# Fitting a minibinder to a HEPN domain

On a helical surface where alanines lie among aromatic rings and long, charged side chains, a binder must match uneven contours while compensating for the water it strips from polar groups. That is the problem a HEPN domain-containing protein poses for this 63-residue minibinder. All structures and binding effects described here are computed rather than measured.

Target sequence: MRAGFYSWACFKAQQAGEYAVKALLYGMGVMAYGHSIKKLLDVLSQKIEVPSELFNRARLLDRHYIPPRYPDAYIEGSPYEYYGENDAREAINSAREIIEFIRRIAHEKIEKS

Starting binder: MNEEKAKVVFKIFEAGTKLLDAVEKLVVEENEEAVKEIIKAEKKLKKIFKSPPGLEYMSDFIV

Here is the predicted structure of the unmutated complex.
Amino acid sequence: MRAGFYSWACFKAQQAGEYAVKALLYGMGVMAYGHSIKKLLDVLSQKIEVPSELFNRARLLDRHYIPPRYPDAYIEGSPYEYYGENDAREAINSAREIIEFIRRIAHEKIEKS
Amino acid sequence: MNEEKAKVVFKIFEAGTKLLDAVEKLVVEENEEAVKEIIKAEKKLKKIFKSPPGLEYMSDFIV
Repeated sequence: MRAGFYSWACFKAQQAGEYAVKALLYGMGVMAYGHSIKKLLDVLSQKIEVPSELFNRARLLDRHYIPPRYPDAYIEGSPYEYYGENDAREAINSAREIIEFIRRIAHEKIEKS
Repeated sequence: MNEEKAKVVFKIFEAGTKLLDAVEKLVVEENEEAVKEIIKAEKKLKKIFKSPPGLEYMSDFIV
């Protein structure tokens, strides 16, 4: 795999988790900003119970968010070239856990409405 | 959650799952063609997030 693909994969996993939490918050009528999944879960936890393990997954994923001010993050010599497959697998699994939880809550909100 | 919001929310969930599936193909199967699937799923997510004003306001995508 080309250098930087693992860090890019971790970043896309972070984005997937972020989008899922934002989508649920939108569906609940809650305005929330930023790219931190952990902070988005903080907002969500004001409305529903959020398992502590999901906060652990969110903090792990937040490490992979790449701010817009670092457009060269994937060039050779950057710290991101040292990401490995295990980092990416862990990020993917963390994002799936968040999405599965978020989907379950969304379904419950539909059933109760 | 009203019916119209629910449709948008679940479209985002579906596209997000496809995004993760493509990312997993790239990483686990070492399938570099999955890059195209990742980009496609991301474009779909960006389009969905631009539709309702509340979602557009929350969106902050980078490529």

The binder has two helices and a C-terminal loop. Each variant is built on the best design so far and compared with it. Residues belong to the binder unless identified as the target's.

## Along the first helix

G16, midway along the first helix, only grazes target A16. Would G16L help or hurt the interaction?

It is predicted to help, and this variant becomes the best design so far. Leucine rests against target A16, Y19 and A20, probably filling space that glycine leaves empty. It may also steady the helix.

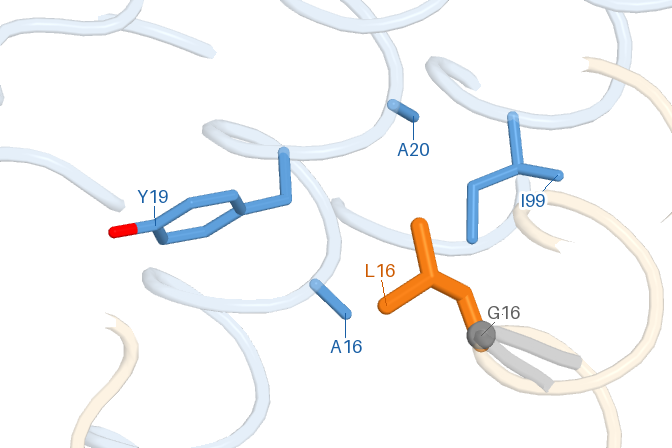
G16L, with the old residue gray, the new one orange, and target A16, Y19, A20 and I99 blue. Dashes in these pictures mark polar contacts in a single prediction; some don't hold up in repeat predictions, and the text doesn't count them.

D21 forms a salt bridge with target R96. Following D21E, how does the binder compare?

Predicted binding is comparable, so aspartate stays. Glutamate keeps the charge but finds no lasting partner, which suggests that this salt bridge contributes little.

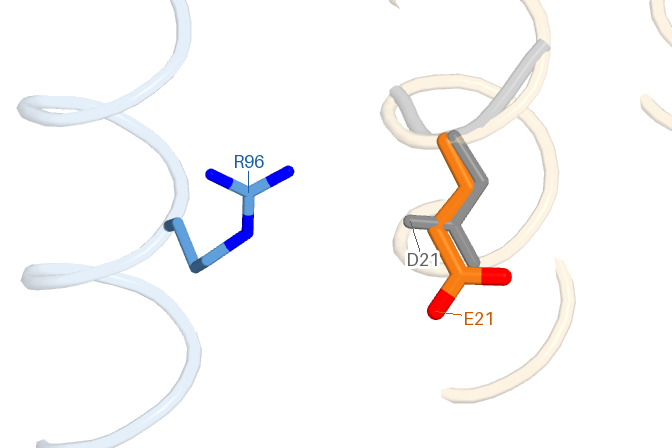
D21E beside target R96.

E24 also pairs with target R96 and lies against target I92. Is E24L worth synthesizing for tighter binding?

Probably not, since computed binding looks unchanged, and the swap is dropped. Leucine still touches target I92 but cannot form the salt bridge. Hydrophobic packing may offset that loss.

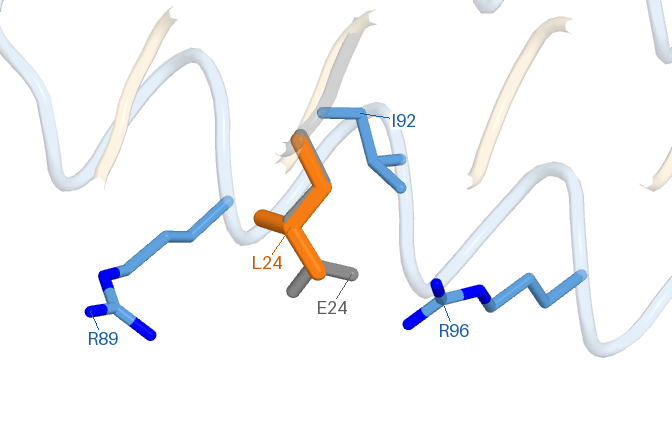
E24L near target R89, I92 and R96.

## The ends of the chain

At the N-terminus, M1 nestles against target G27, A106 and K109 and makes a backbone hydrogen bond to target S113. Near the C-terminus, I62 touches target F11 and makes backbone hydrogen bonds to target K12 and Q15. Is M1T/I62Q predicted to bind more strongly?

No, it is predicted to bind far more weakly. Q62 keeps those contacts and adds a hydrogen bond to target Y65, while T1 has no stable contact. Lost methionine packing is a plausible cause, though the swaps are not separated.

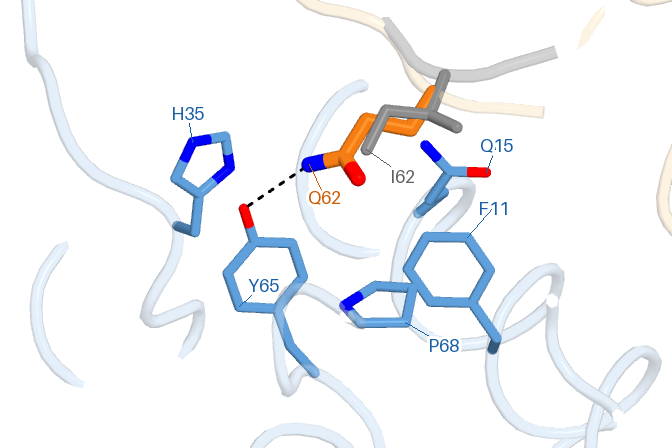
I62Q among target F11, Q15, H35, Y65 and P68.

M1K changes only the methionine lying against target G27, A106 and K109. Does it hurt or help?

It hurts predicted binding. Lysine fails to settle on the target, and A6 and F10 lose touch with target I110. A charged tip probably suits this spot poorly, especially near the like charge of target K109.

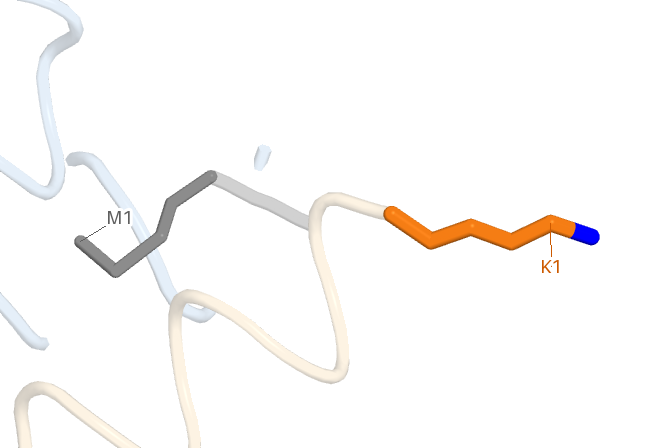
M1K, with the old binder overlaid on the new pose and no target residue close enough to draw.

## The middle and start of the first helix

L16 covers target A16, Y19 and A20. How would you describe the impact of L16F?

It is most likely negligible in the prediction, so leucine remains. Phenylalanine touches target A16 and Y19 but not A20. Either hydrophobic side chain seems to fill the space adequately.

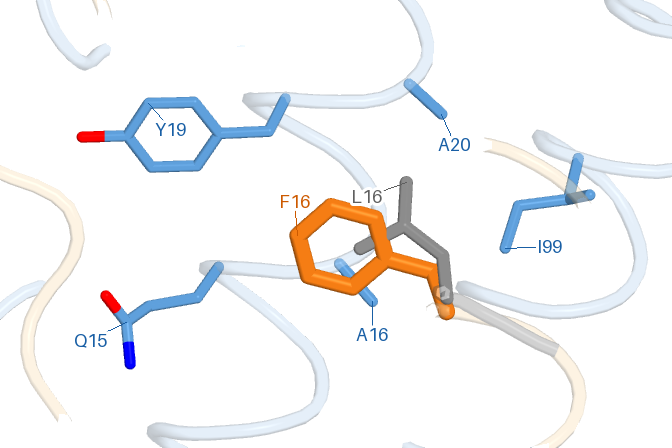
L16F near target A16, Y19 and A20.

A6 touches target I110, close to where M1 meets target G27, A106 and K109. Would M1I/A6F help or hurt?

Neither, really, by the calculation, and the pair is not kept. I1 touches only target S113, while F6 spreads across target G27, A106, K109 and I110. The ring appears to take over the surface that methionine vacates, so a gain may cancel a loss.

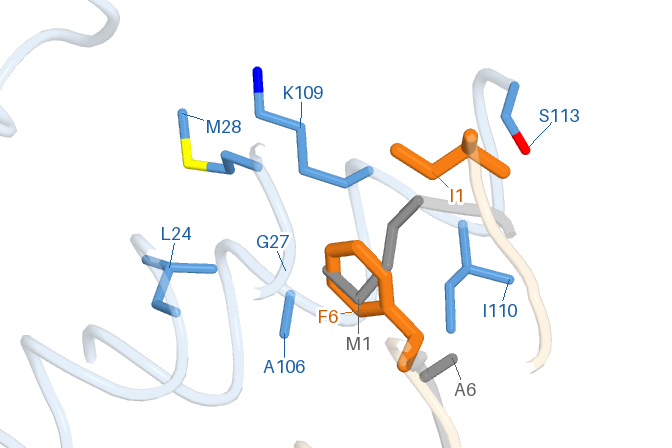
M1I/A6F near target G27, A106, K109, I110 and S113.

K5 leans on target Y26, and I12 on target A23. How does K5I/I12E compare with the best design so far?

It is expected to bind worse. I5 retains the contact with target Y26, but E12 merely brushes target Y19 and A23. Placing a carboxylate against a nonpolar surface may be costly, although neither swap is tested alone.

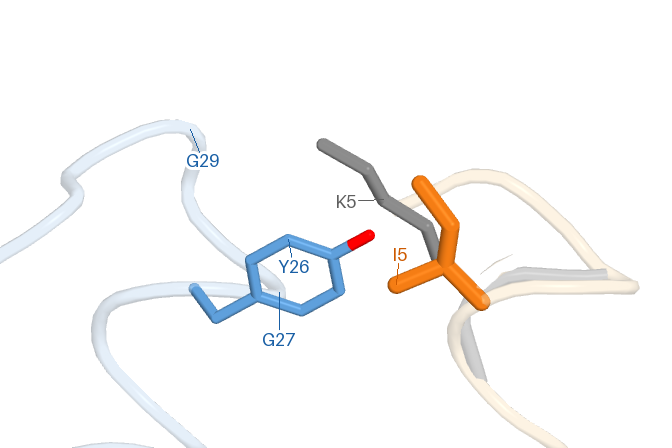
K5I beside target Y26, G27 and G29.

M1Y/K5Y puts rings where methionine meets target G27, A106 and K109 and lysine meets target Y26. Is it worth making for tighter binding?

No, its predicted binding is much worse. Y5 still touches target Y26, but Y1 reaches only target I110. A rigid ring may not fit where flexible methionine does, though K5Y could share the blame.

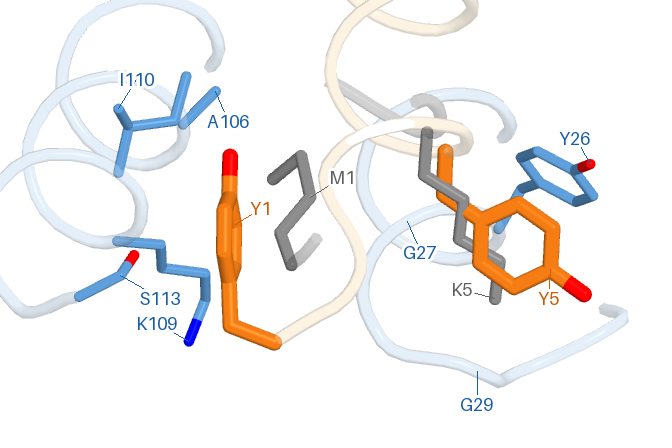
M1Y/K5Y near target Y26, G27, A106, K109 and I110.

## Around target R96 and K12

E24 engages target I92 and R96, while I62 contacts target F11, K12 and Q15. Is E24I/I62W predicted to bind more strongly?

No, the model points to weaker binding. I24 lies against target I92 and R96 without a salt bridge, and W62 trades its old partners for target Y19. Since leucine is tolerated at position 24, suspicion falls on the bulky tryptophan, but this pair cannot settle the matter.

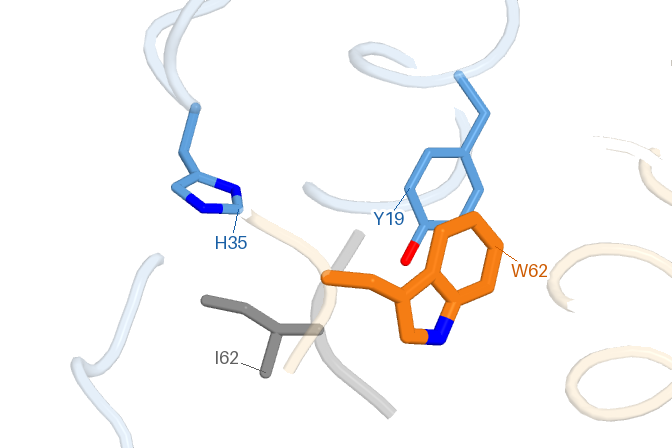
I62W near target Y19 and H35, with the old binder overlaid on the new pose.

L20 sits among target A13, A16, A95 and R96, one turn from where E24 meets target I92 and R96. Does L20A/E24A hurt or help?

It hurts, according to the prediction. Both alanines only skim the target around I92 and R96. The E24 salt bridge already looks dispensable, so the likelier cost is the loss of buried side-chain surface.

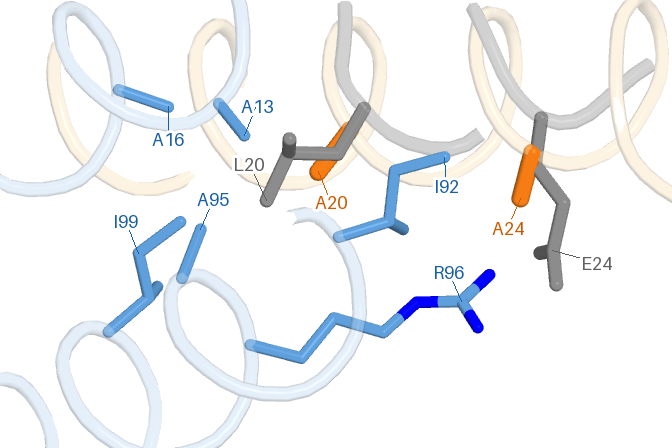
L20A/E24A facing target A13, A16, I92, A95 and R96.

On the second helix, E42 forms a salt bridge with target K12. What impact would E42V have?

Its predicted impact is negligible, and glutamate stays. Valine makes no persistent contact. The ion pair may be worth little because water serves both charges nearly as well.

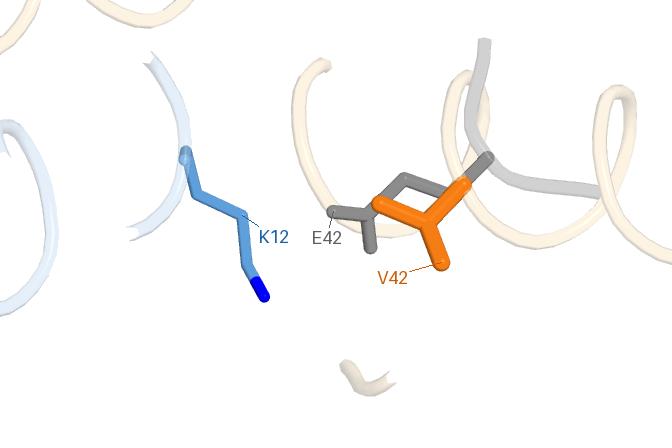
E42V beside target K12.

## The target's last helix and the binder's loops

F13, in the first helix, contacts target A20, L24, I102, R103 and A106. E30, in the loop between the helices, has no regular partner. Would F13L/E30F help or hurt?

Neither, as modelled, so the pair is set aside. L13 keeps target A20, I102 and R103, F30 remains unengaged, and T17 gains a hydrogen bond to target R103. That bond might make up for leucine's smaller footprint.

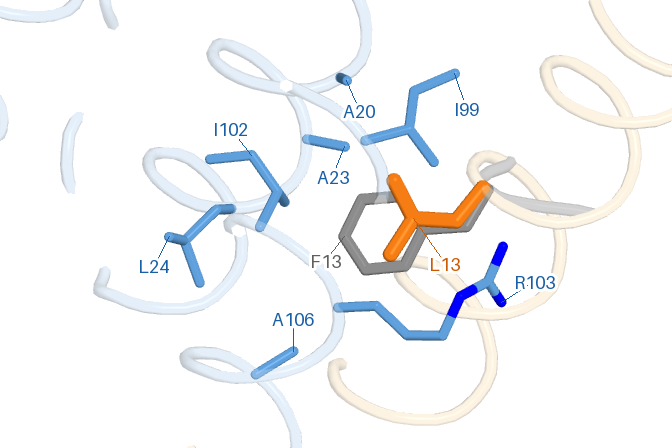
F13L among target A20, L24, I102, R103 and A106.

M1 rests on target G27, A106 and K109, and D60 in the C-terminal loop hydrogen-bonds to target Y19. Following M1G/D60N, how does the binder compare?

Its computed binding is worse. G1 only grazes target I110 and S113, N60 holds no contact, and the binder shifts on the target. Either lost interaction could contribute.

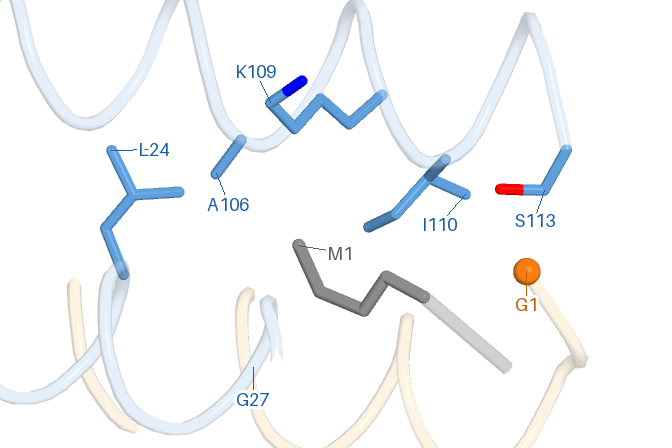
M1G near target G27, A106, K109, I110 and S113.

M1L offers target G27, A106 and K109 another hydrophobic side chain of similar size. Is it worth synthesizing for tighter binding?

No, it is predicted to bind worse. Leucine keeps all of methionine's partners, including the backbone hydrogen bond to target S113, and adds target I110. The contacts do not explain this result.

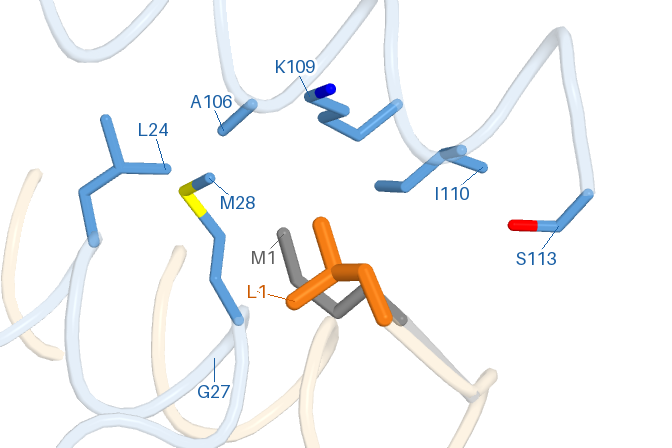
M1L among target G27, A106, K109, I110 and S113.

M58, in the C-terminal loop, lies on target Y19, K22 and A23, while M1 covers target G27, A106 and K109. Is M1T/M58F predicted to bind more strongly?

No, predicted binding is far weaker. F58 keeps the old partners and adds target Y26, but T1 again comes away from the target. Both variants containing M1T fall sharply, which implicates threonine without isolating it.

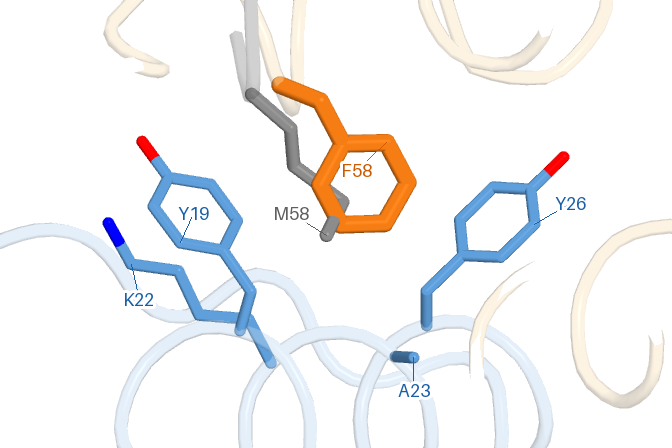
M58F against target Y19, K22, A23 and Y26.

## The target's alanine-rich face and its edges

L16 meets target A16, Y19 and A20, and L20 meets target A13, A16, A95 and R96. Does L16F/L20A hurt or help?

It hurts predicted binding greatly. F16 touches target A16 and Y19, while the new alanine scarcely reaches target I92 and R96. Because L16F alone changes little, L20A is the likely cause, at least alongside F16. A methyl group probably leaves a gap where leucine fits.

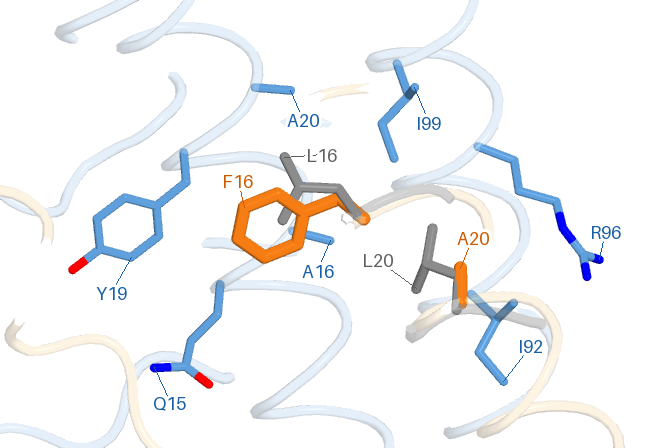
L16F/L20A facing target A16, Y19, I92 and R96.

F13 touches target A20, L24, I102, R103 and A106. In the C-terminal loop, F61 rests on target Q15 and Y19, with a backbone hydrogen bond to the latter. How would you describe the impact of F13L/F61H?

The predicted impact is positive, and this variant becomes the best design so far. L13 keeps target A20, I102 and R103, and T17 again bonds to target R103. H61 moves to target H35 and Y65, hydrogen-bonding to the tyrosine. A ring that can both pack and hydrogen-bond may suit that polar aromatic patch. The neutral F13L/E30F result fits this reading, but neither F13L nor F61H is tested alone.

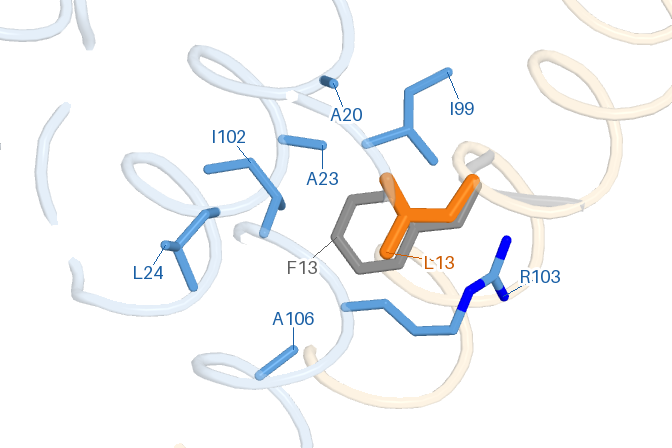
F13L near target A20, I102, R103 and A106.

In this updated design, V9 on the first helix touches target A23. Would V9Y help or hurt?

It is predicted to hurt severely. Tyrosine reaches target A23, L24, I102, A106 and I110 and hydrogen-bonds to the backbone of target I102. However, M1 loses target A106 and K109, and F10 loses target R103. The large ring probably wins its contacts by crowding its neighbors out.

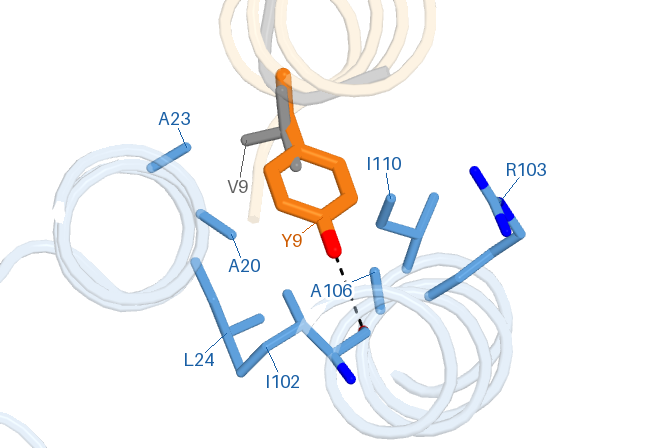
V9Y among target A23, L24, I102, A106 and I110.

## The whole interface

The best design overall carries F13L/G16L/F61H. It is predicted to bind better than the starting design, and its interface is modelled with confidence.

Final binder: MNEEKAKVVFKILEALTKLLDAVEKLVVEENEEAVKEIIKAEKKLKKIFKSPPGLEYMSDHIV

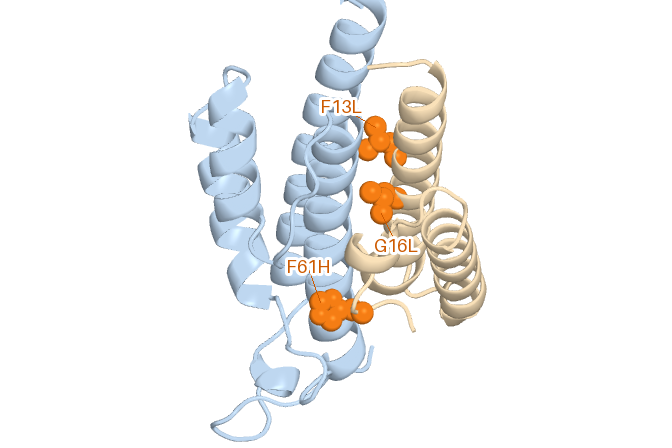
The final complex, with the target pale blue, the binder pale orange, and the side chains changed by F13L/G16L/F61H as orange spheres.

The predictions favor a helix that lays hydrophobic side chains onto the target's alanines. Position 16 does well with leucine or phenylalanine over target A16 and Y19, and position 20 with leucine among target A13, A16 and A95. At position 1, they favor methionine against target G27, A106 and K109. Even leucine falls short there, and the only replacement that breaks even is isoleucine accompanied by A6F. They also favor leucine at position 13 together with histidine at 61, which faces target H35 and Y65.

The salt bridges from positions 21, 24 and 42 each appear dispensable on their own. The predictions argue against lysine at position 1 and against tyrosine in place of the compact valine at 9. With less certainty, because the swaps come in pairs, they also discourage glycine, threonine or tyrosine at 1, glutamate at 12, alanine at 20 and tryptophan at 62. Added bulk is favored where it appears to fill empty space without displacing a neighbor.